Variants of a minibinder against DNA-binding protein HTa

The target was DNA-binding protein HTa: MVGISELSKEVAKKANTTQKVARTVIKSFLDEIVSQANGGQKINLAGFGIFERRTQGPRKARNPQTKKVIEVPSKKKFVFRASSKIKYQQ

The starting design was an 83-residue minibinder: MSVEEKLRRLAELALENVGRKFSVEVEGREVTAFLSEEGIIFVYINGEFRYYAIYDDEPDAYDIANVLEDGLEYYKELERENQ

Folding the sequences together gives this model.
């Protein structure tokens, strides 16, 4: 598994900068994506995909243990749709 | 078995077996579900990653089935755009 530290190291090399600077930029970028999504924006990174926050529900359901009909409240989820332009090895 | 039933059963398998991939064929497409230990629901169509979601709280099988449905619908949109 590759984490943000390893990614920052590789990005720093390609951008001709330090790992510390690269890590700060990457974290700020990710934080901004989340912030914009929480504010209701779709974040379209051309050739990569679209991030957004979506609301699901509400709905009515039967509790399988009690058999009572309950209202399941709305849930929020963070969603990513991968671009068709991303190439996958076969 | 209906599309809804297939996706619900796939969702149940993914929820019961965190960290493992499970697949079903739906309308000529292989739909794969994977629930990570971090709570991220990954959707692959025909072996390619297409969609993910993460809920603010712990997802149930209905939530995962909805994500699978959403991912499949997104893939169908891509198919229509490429025709």

All structures and binding outcomes described here were computed predictions, and none was measured in an experiment.

Trial 1 made the change Y74K in the binder's second helix, where the tyrosine lay against target R81 and A82 and hydrogen-bonded to the backbone of A82. Relative to the starting design, Y74K made the predicted interaction far weaker. The variant could not be placed reliably on the target. Lysine probably could not replace the ring's flat packing surface, and it brought a positive charge close to target R81.

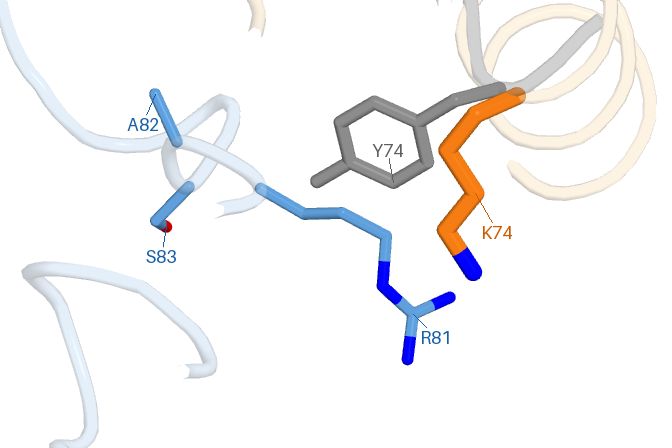
Y74K laid onto the earlier design's pose, with the old side chain in gray, the new one in orange and target R81, A82 and S83 in blue. Here and below, any dashes link polar atoms that lie close in one sampled model; the text counts only contacts that most of the models share.

Trial 2 introduced D57L in the loop after the binder's fourth strand, where the aspartate only grazed target K75. Under D57L, predicted affinity went up, and the variant became the running best. The leucine rested against target K75, and binder D56 drew closer to target K75 and K76, although it lost its salt bridge to target R53. Binder Y52 and I54 also stopped packing against target F78. Leucine may have suited the hydrocarbon stem of the lysine or helped the loop settle.

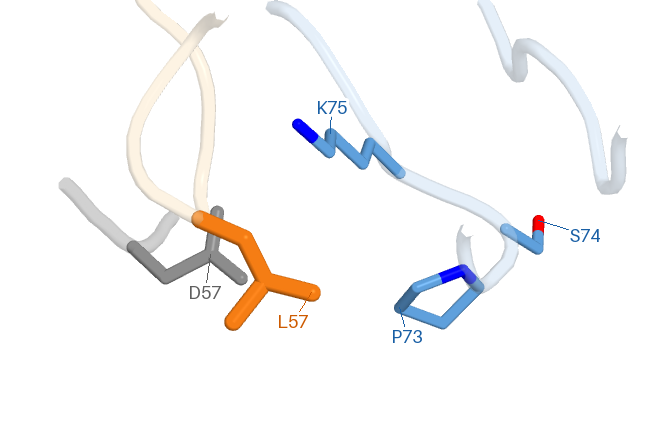
D57L beside target P73, S74 and K75.

Trial 3 combined R8M+D60S+D70E. Binder R8, in the first helix, had no stable target contact, D60 in the loop formed a salt bridge with target R59, and D70 in the second helix paired with target R54 and K77. Carrying these changes, the binder was predicted to bind better than the running best, and all three were kept. M8 packed against target P64, S60 gave up the salt bridge and only brushed target K75, and E70 retained both charged partners. Elsewhere, binder E5 paired with target K67, binder Y55 hydrogen-bonded to target K77, and binder D56 regained target R53, while D56 and L57 eased away from target K75. The new nonpolar contact and glutamate's longer reach were both plausible contributors, but this trial did not separate them.

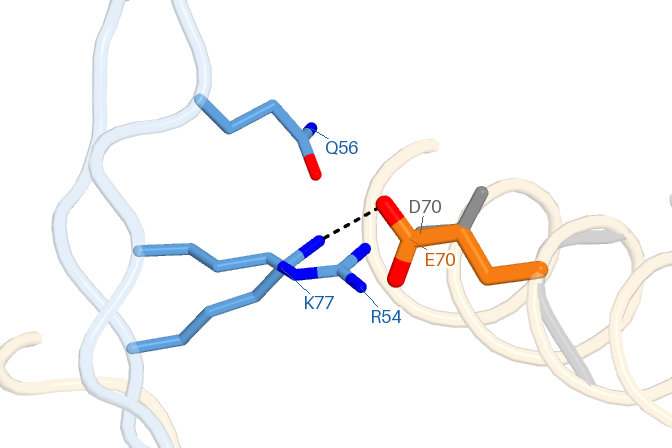
D70E with target R54, Q56 and K77, the old binder laid onto the new pose.

Trial 4 tested Y55E in the fourth strand. The tyrosine hydrogen-bonded to target Q56 and K77 and lay along target K75 and K77. With Y55E in place, the binder fell far short of the running best in predicted binding. The glutamate kept only the packing against K77, although binder I54 regained contact with target F78. A complementary charge was apparently a poor substitute for a ring that could cover the lysine stems while presenting a hydroxyl group.

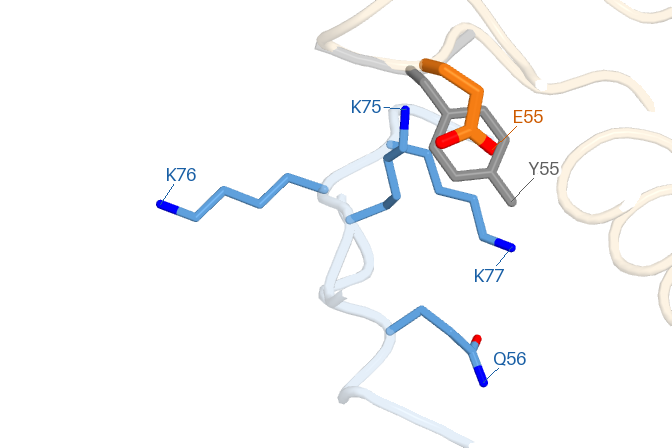
Y55E among target Q56, K75, K76 and K77.

Trial 5 applied Y52R+D63E+N66G. In the fourth strand, Y52 packed against target F80 and paired with its backbone. In the second helix, D63 formed a salt bridge with target K75, and N66 hydrogen-bonded to target Q56 and touched target R59. The changes made the modelled interaction much weaker than that of the running best. No dependable binding arrangement emerged. A charge beside target F80, an overlong acid at binder position 63 or a helix loosened by glycine could each have been responsible.

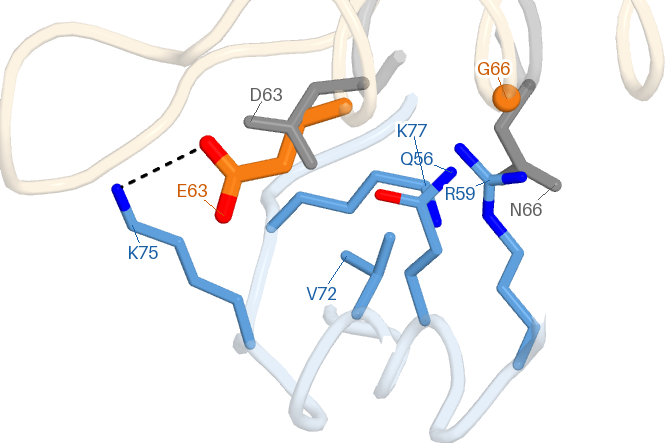
D63E and N66G near target Q56, R59, V72, K75 and K77.

Trial 6 made the change R50L in the fourth strand, at a residue that met the target through a backbone hydrogen bond to A82. Under R50L, predicted affinity went down sharply. That bond survived, but binder E48 lost its packing against target Y88, and binder F49 lost its backbone hydrogen bond to the same residue. The arginine may therefore have acted indirectly, by keeping this end of the strand in position.

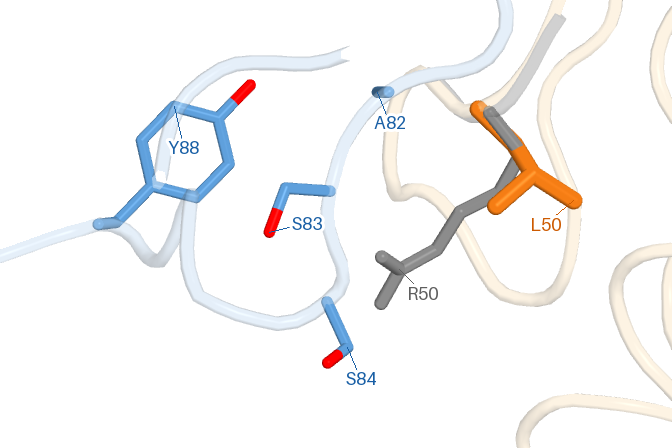
R50L with target A82, S83, S84 and Y88.

Trial 7 returned to the loop with L57R, at a leucine that had no persistent target contact in the running best. Carrying L57R, the binder was predicted to bind worse. The arginine reached target K75 and hydrogen-bonded to the backbone of target S74, but the salt bridge from binder D56 to target R53 disappeared, as did the backbone hydrogen bond from binder E58 to target K75. The new contacts seemed to come at the expense of the loop's overall fit.

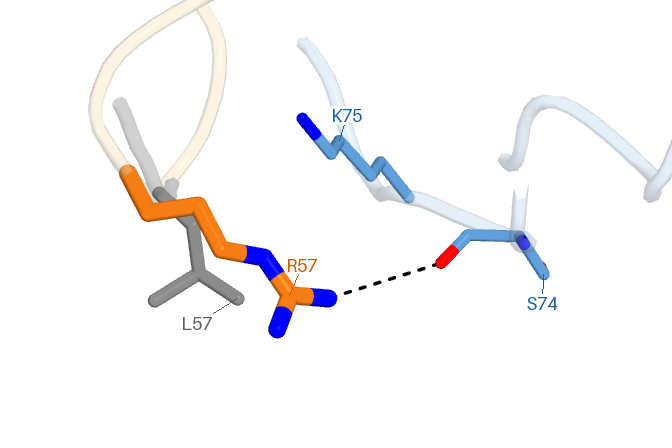
L57R next to target S74 and K75.

Trial 8 combined E5R+Y62L+L78K. Binder E5, in the first helix, paired with target K67. In the second helix, Y62 nestled among target A61, N63, I70 and V72 and hydrogen-bonded to N63, while L78 touched target S84. With these changes in place, the binder greatly underperformed the running best in the predictions. Its position on the target became uncertain. Charge reversal opposite a lysine, loss of the ring and a new charge at a packing site were all possible causes.

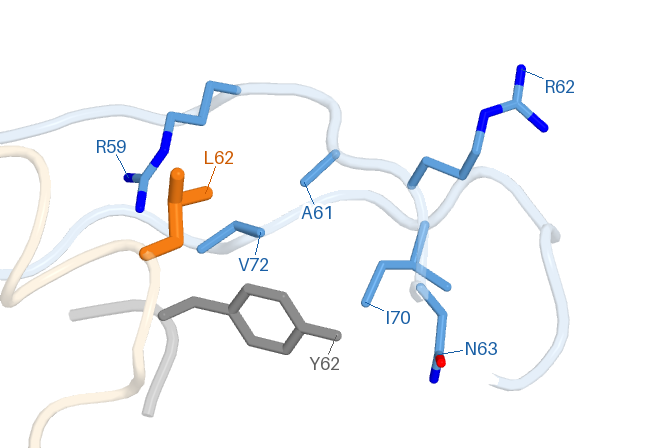
Y62L among target R59, A61, R62, N63, I70 and V72.

Trial 9 tested E48Q+Y55P+L78M. In the fourth strand, E48 rested against target Y88 and Y55 engaged target Q56, K75 and K77, while L78 in the second helix met target S84. Relative to the running best, the set made the predicted interaction far weaker. No well-defined complex was obtained. Proline was the likeliest cause, since it removed the tyrosine and fits poorly in a strand, but its effect was not isolated.

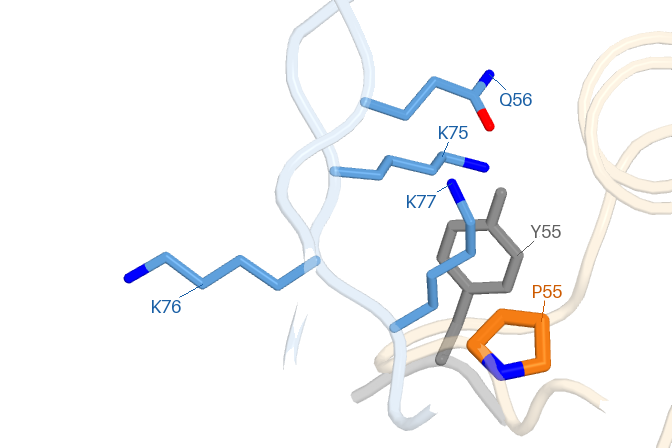
Y55P with target Q56, K75, K76 and K77.

Trial 10 introduced M8R, restoring the original first-helix residue where methionine lay against target P64. Under M8R, computed affinity went down. The arginine still touched P64, but binder E5 lost its salt bridge to target K67 and binder Y62 lost its hold on target N63. This reversal suggested that methionine had contributed to the gain in trial 3, perhaps because an uncharged side chain sat more easily against a proline in a basic stretch of the target.

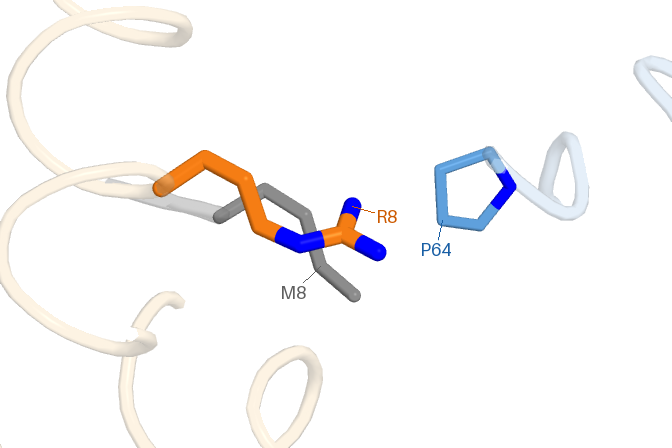
M8R beside target P64.

Trial 11 made the change Y62E in the second helix, replacing the tyrosine that contacted target A61, N63, I70 and V72. Carrying Y62E, the binder was expected to bind worse than the running best. The glutamate only skimmed target R59, and binder E5, M8 and N66 lost their contacts with target K67, P64 and R59, respectively. The ring had probably helped hold this largely nonpolar patch against the binder's helices.

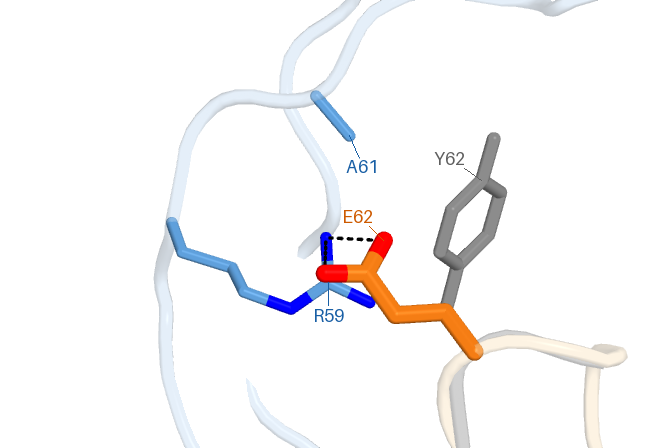
Y62E with target R59 and A61, the old binder laid onto the new pose.

Trial 12 tried Y62D, putting a shorter acid in place of the same tyrosine. With Y62D in place, the binder underperformed the running best in predicted binding. The aspartate formed a salt bridge with target R59 and touched target A61, and contacts elsewhere were preserved. Even with a charged partner, an acid apparently could not make up for the ring's reach to target N63, I70 and V72.

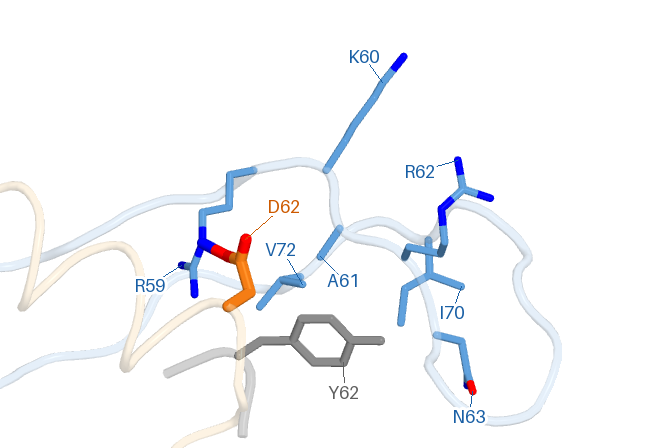
Y62D among target R59, K60, A61, R62, N63, I70 and V72.

Trial 13 introduced P59E in the loop leading to the second helix, where the proline made only glancing contact with target K75. P59E made the modelled interaction much weaker than that of the running best. The variant had no reliable placement, and the proline's direct contacts did not explain so large an effect. Its rigidity may have maintained the loop shape on which neighboring contacts depended.

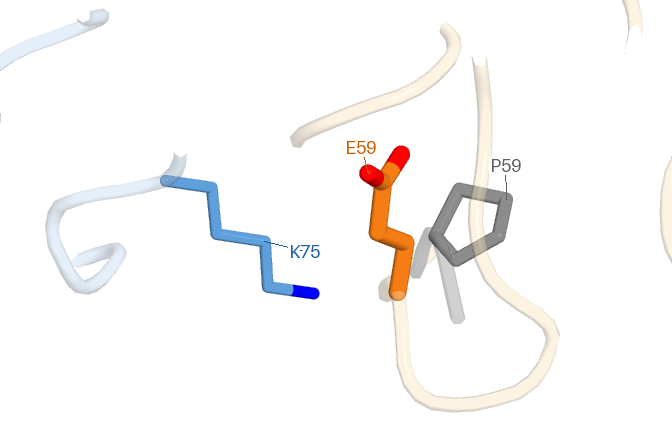
P59E near target K75, laid onto the earlier design's pose.

Trial 14 combined E5R+E58R+D63G. E5 in the first helix paired with target K67, E58 in the loop made a backbone hydrogen bond to target K75, and D63 in the second helix formed a salt bridge with that same lysine. Under these changes, predicted affinity dropped steeply. The bound arrangement was left unresolved. Removing three acids and adding two arginines probably worked against this basic surface, although no single change could be blamed.

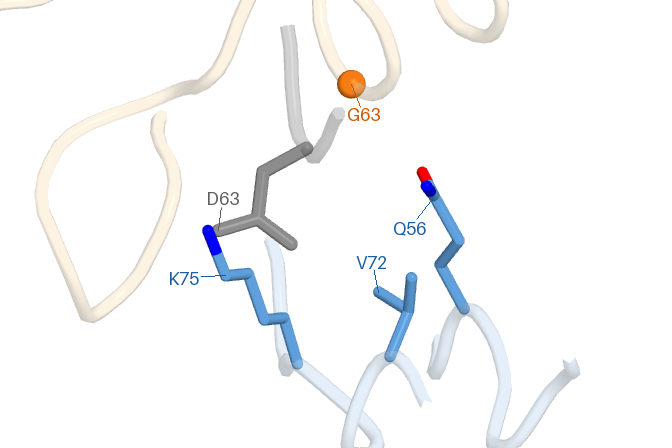
D63G with target Q56, V72 and K75.

Trial 15 tested Y52A in the fourth strand, where the tyrosine leaned on target F80 and shared a backbone hydrogen bond with it. Carrying Y52A, the binder was predicted to bind better than the running best, and the change was carried forward. Alanine kept the backbone bond and gave up the packing, so the contacts alone did not account for the gain. A small side chain may have let the strands pair with less crowding beside the target's aromatic rings.

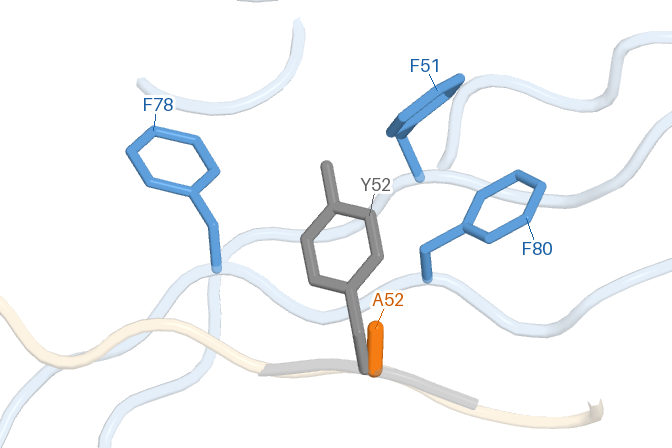
Y52A beside target F51, F78 and F80.

Trial 16 made the change D63V in the second helix. In the new running best, the aspartate hydrogen-bonded to target Q56 as well as lying against target K75 in a salt bridge. With D63V in place, the binder trailed the running best by a wide margin in predicted binding. It could not be positioned with any certainty. Valine can form neither polar interaction, and its branched shape is poorly suited to a helix, either of which could explain the loss.

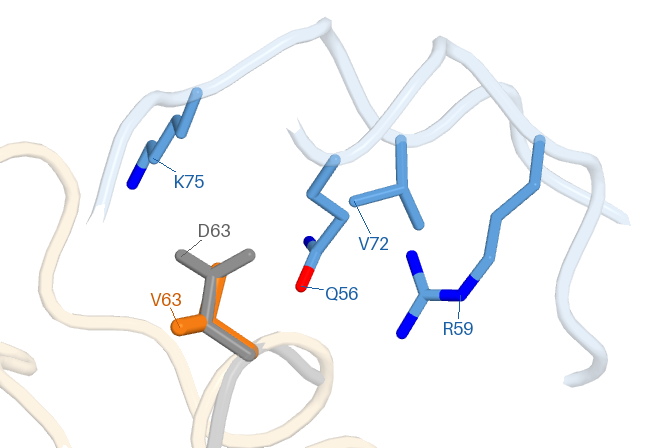
D63V near target Q56, R59, V72 and K75, laid onto the earlier design's pose.

Trial 17 applied E12L+R50P+Y55V. E12 in the first helix hydrogen-bonded to target Q65. In the fourth strand, R50 paired with the backbone of target A82, and Y55 contacted target Q56, K75 and K77. Relative to the running best, the changes made the computed interaction far weaker. No trustworthy complex resulted. Proline lacks the backbone hydrogen used in strand pairing, and the other changes removed hydrogen-bonding side chains, so any of them may have contributed.

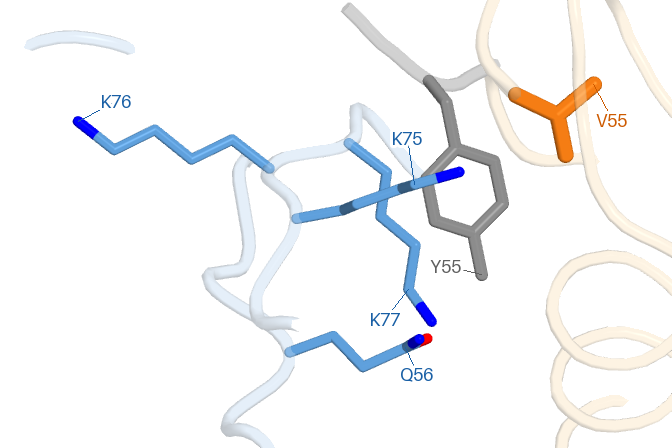
Y55V with target Q56, K75, K76 and K77, laid onto the earlier design's pose.

Trial 18 introduced A52E in the fourth strand, where alanine's only contact was its backbone bond to target F80. Under A52E, predicted affinity went down by a large margin. The variant found no settled position on the target. Burying a charge beside phenylalanine was probably costly, a reading consistent with the arginine tried here among other changes in trial 5.

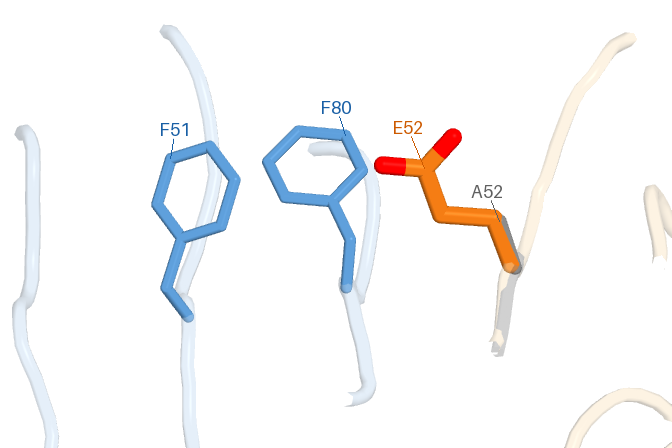
A52E beside target F51 and F80, laid onto the earlier design's pose.

Trial 19 tested E4V in the first helix, where the glutamate made marginal contact with target R62. Carrying E4V, the binder was predicted to bind about as well as the running best, and the change was not kept. Valine had no lasting target contact, which suggested that this position lay at the fringe of the interface.

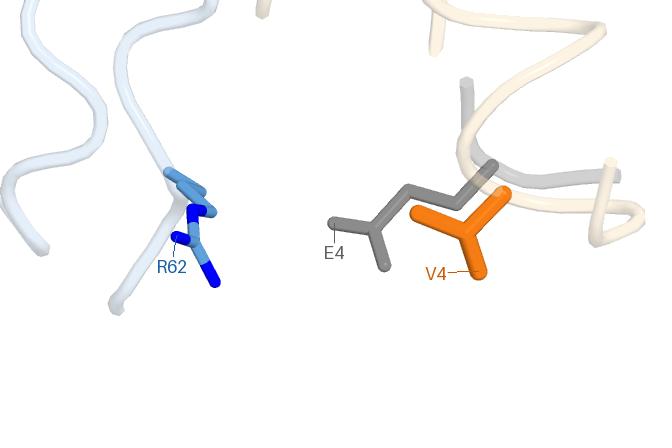
E4V near target R62.

The best design overall came from trial 15, carried R8M+Y52A+D57L+D60S+D70E and was predicted to bind far better than the start, with a confidently modelled interface. Its sequence was: MSVEEKLMRLAELALENVGRKFSVEVEGREVTAFLSEEGIIFVYINGEFRYAAIYDLEPSAYDIANVLEEGLEYYKELERENQ

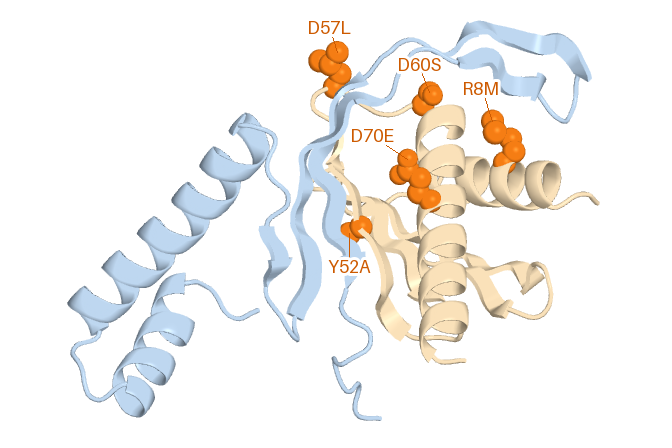
The whole final complex, with the target in pale blue, the binder in pale orange and the side chains that differ from the start as orange spheres.

Taken together, the predictions favored a binder whose fourth strand and following loop paired with the target backbone, with binder positions 50, 52, 54 and 56 meeting target A82, F80, F78 and K76. Along this stretch of the binder, they preferred a small, uncharged residue at 52, arginine at 50 and tyrosine at 55. Tyrosine was also preferred at 62 and 74 in the second helix, where it combined broad packing with a hydrogen bond. Binder F49 and Y51 added aromatic contacts but were never varied.

The favored design also set acids opposite the target's basic residues: binder D63 with target K75, binder E70 with target R54 and K77, binder D56 with target R53, and binder E5 with target K67. Of these, only D63 was tested alone. Methionine was preferred at binder position 8, against target P64, as were leucine at 57 and proline at 59, which probably shaped the loop. The predictions argued against a charge at binder position 52, a positive residue at 8, 57 or 74, and trading the tyrosines at 55 or 62 for acids, even with a basic partner nearby. Proline in the pairing strand and glycine in the second helix also appeared unfavorable, although both were seen only alongside other changes.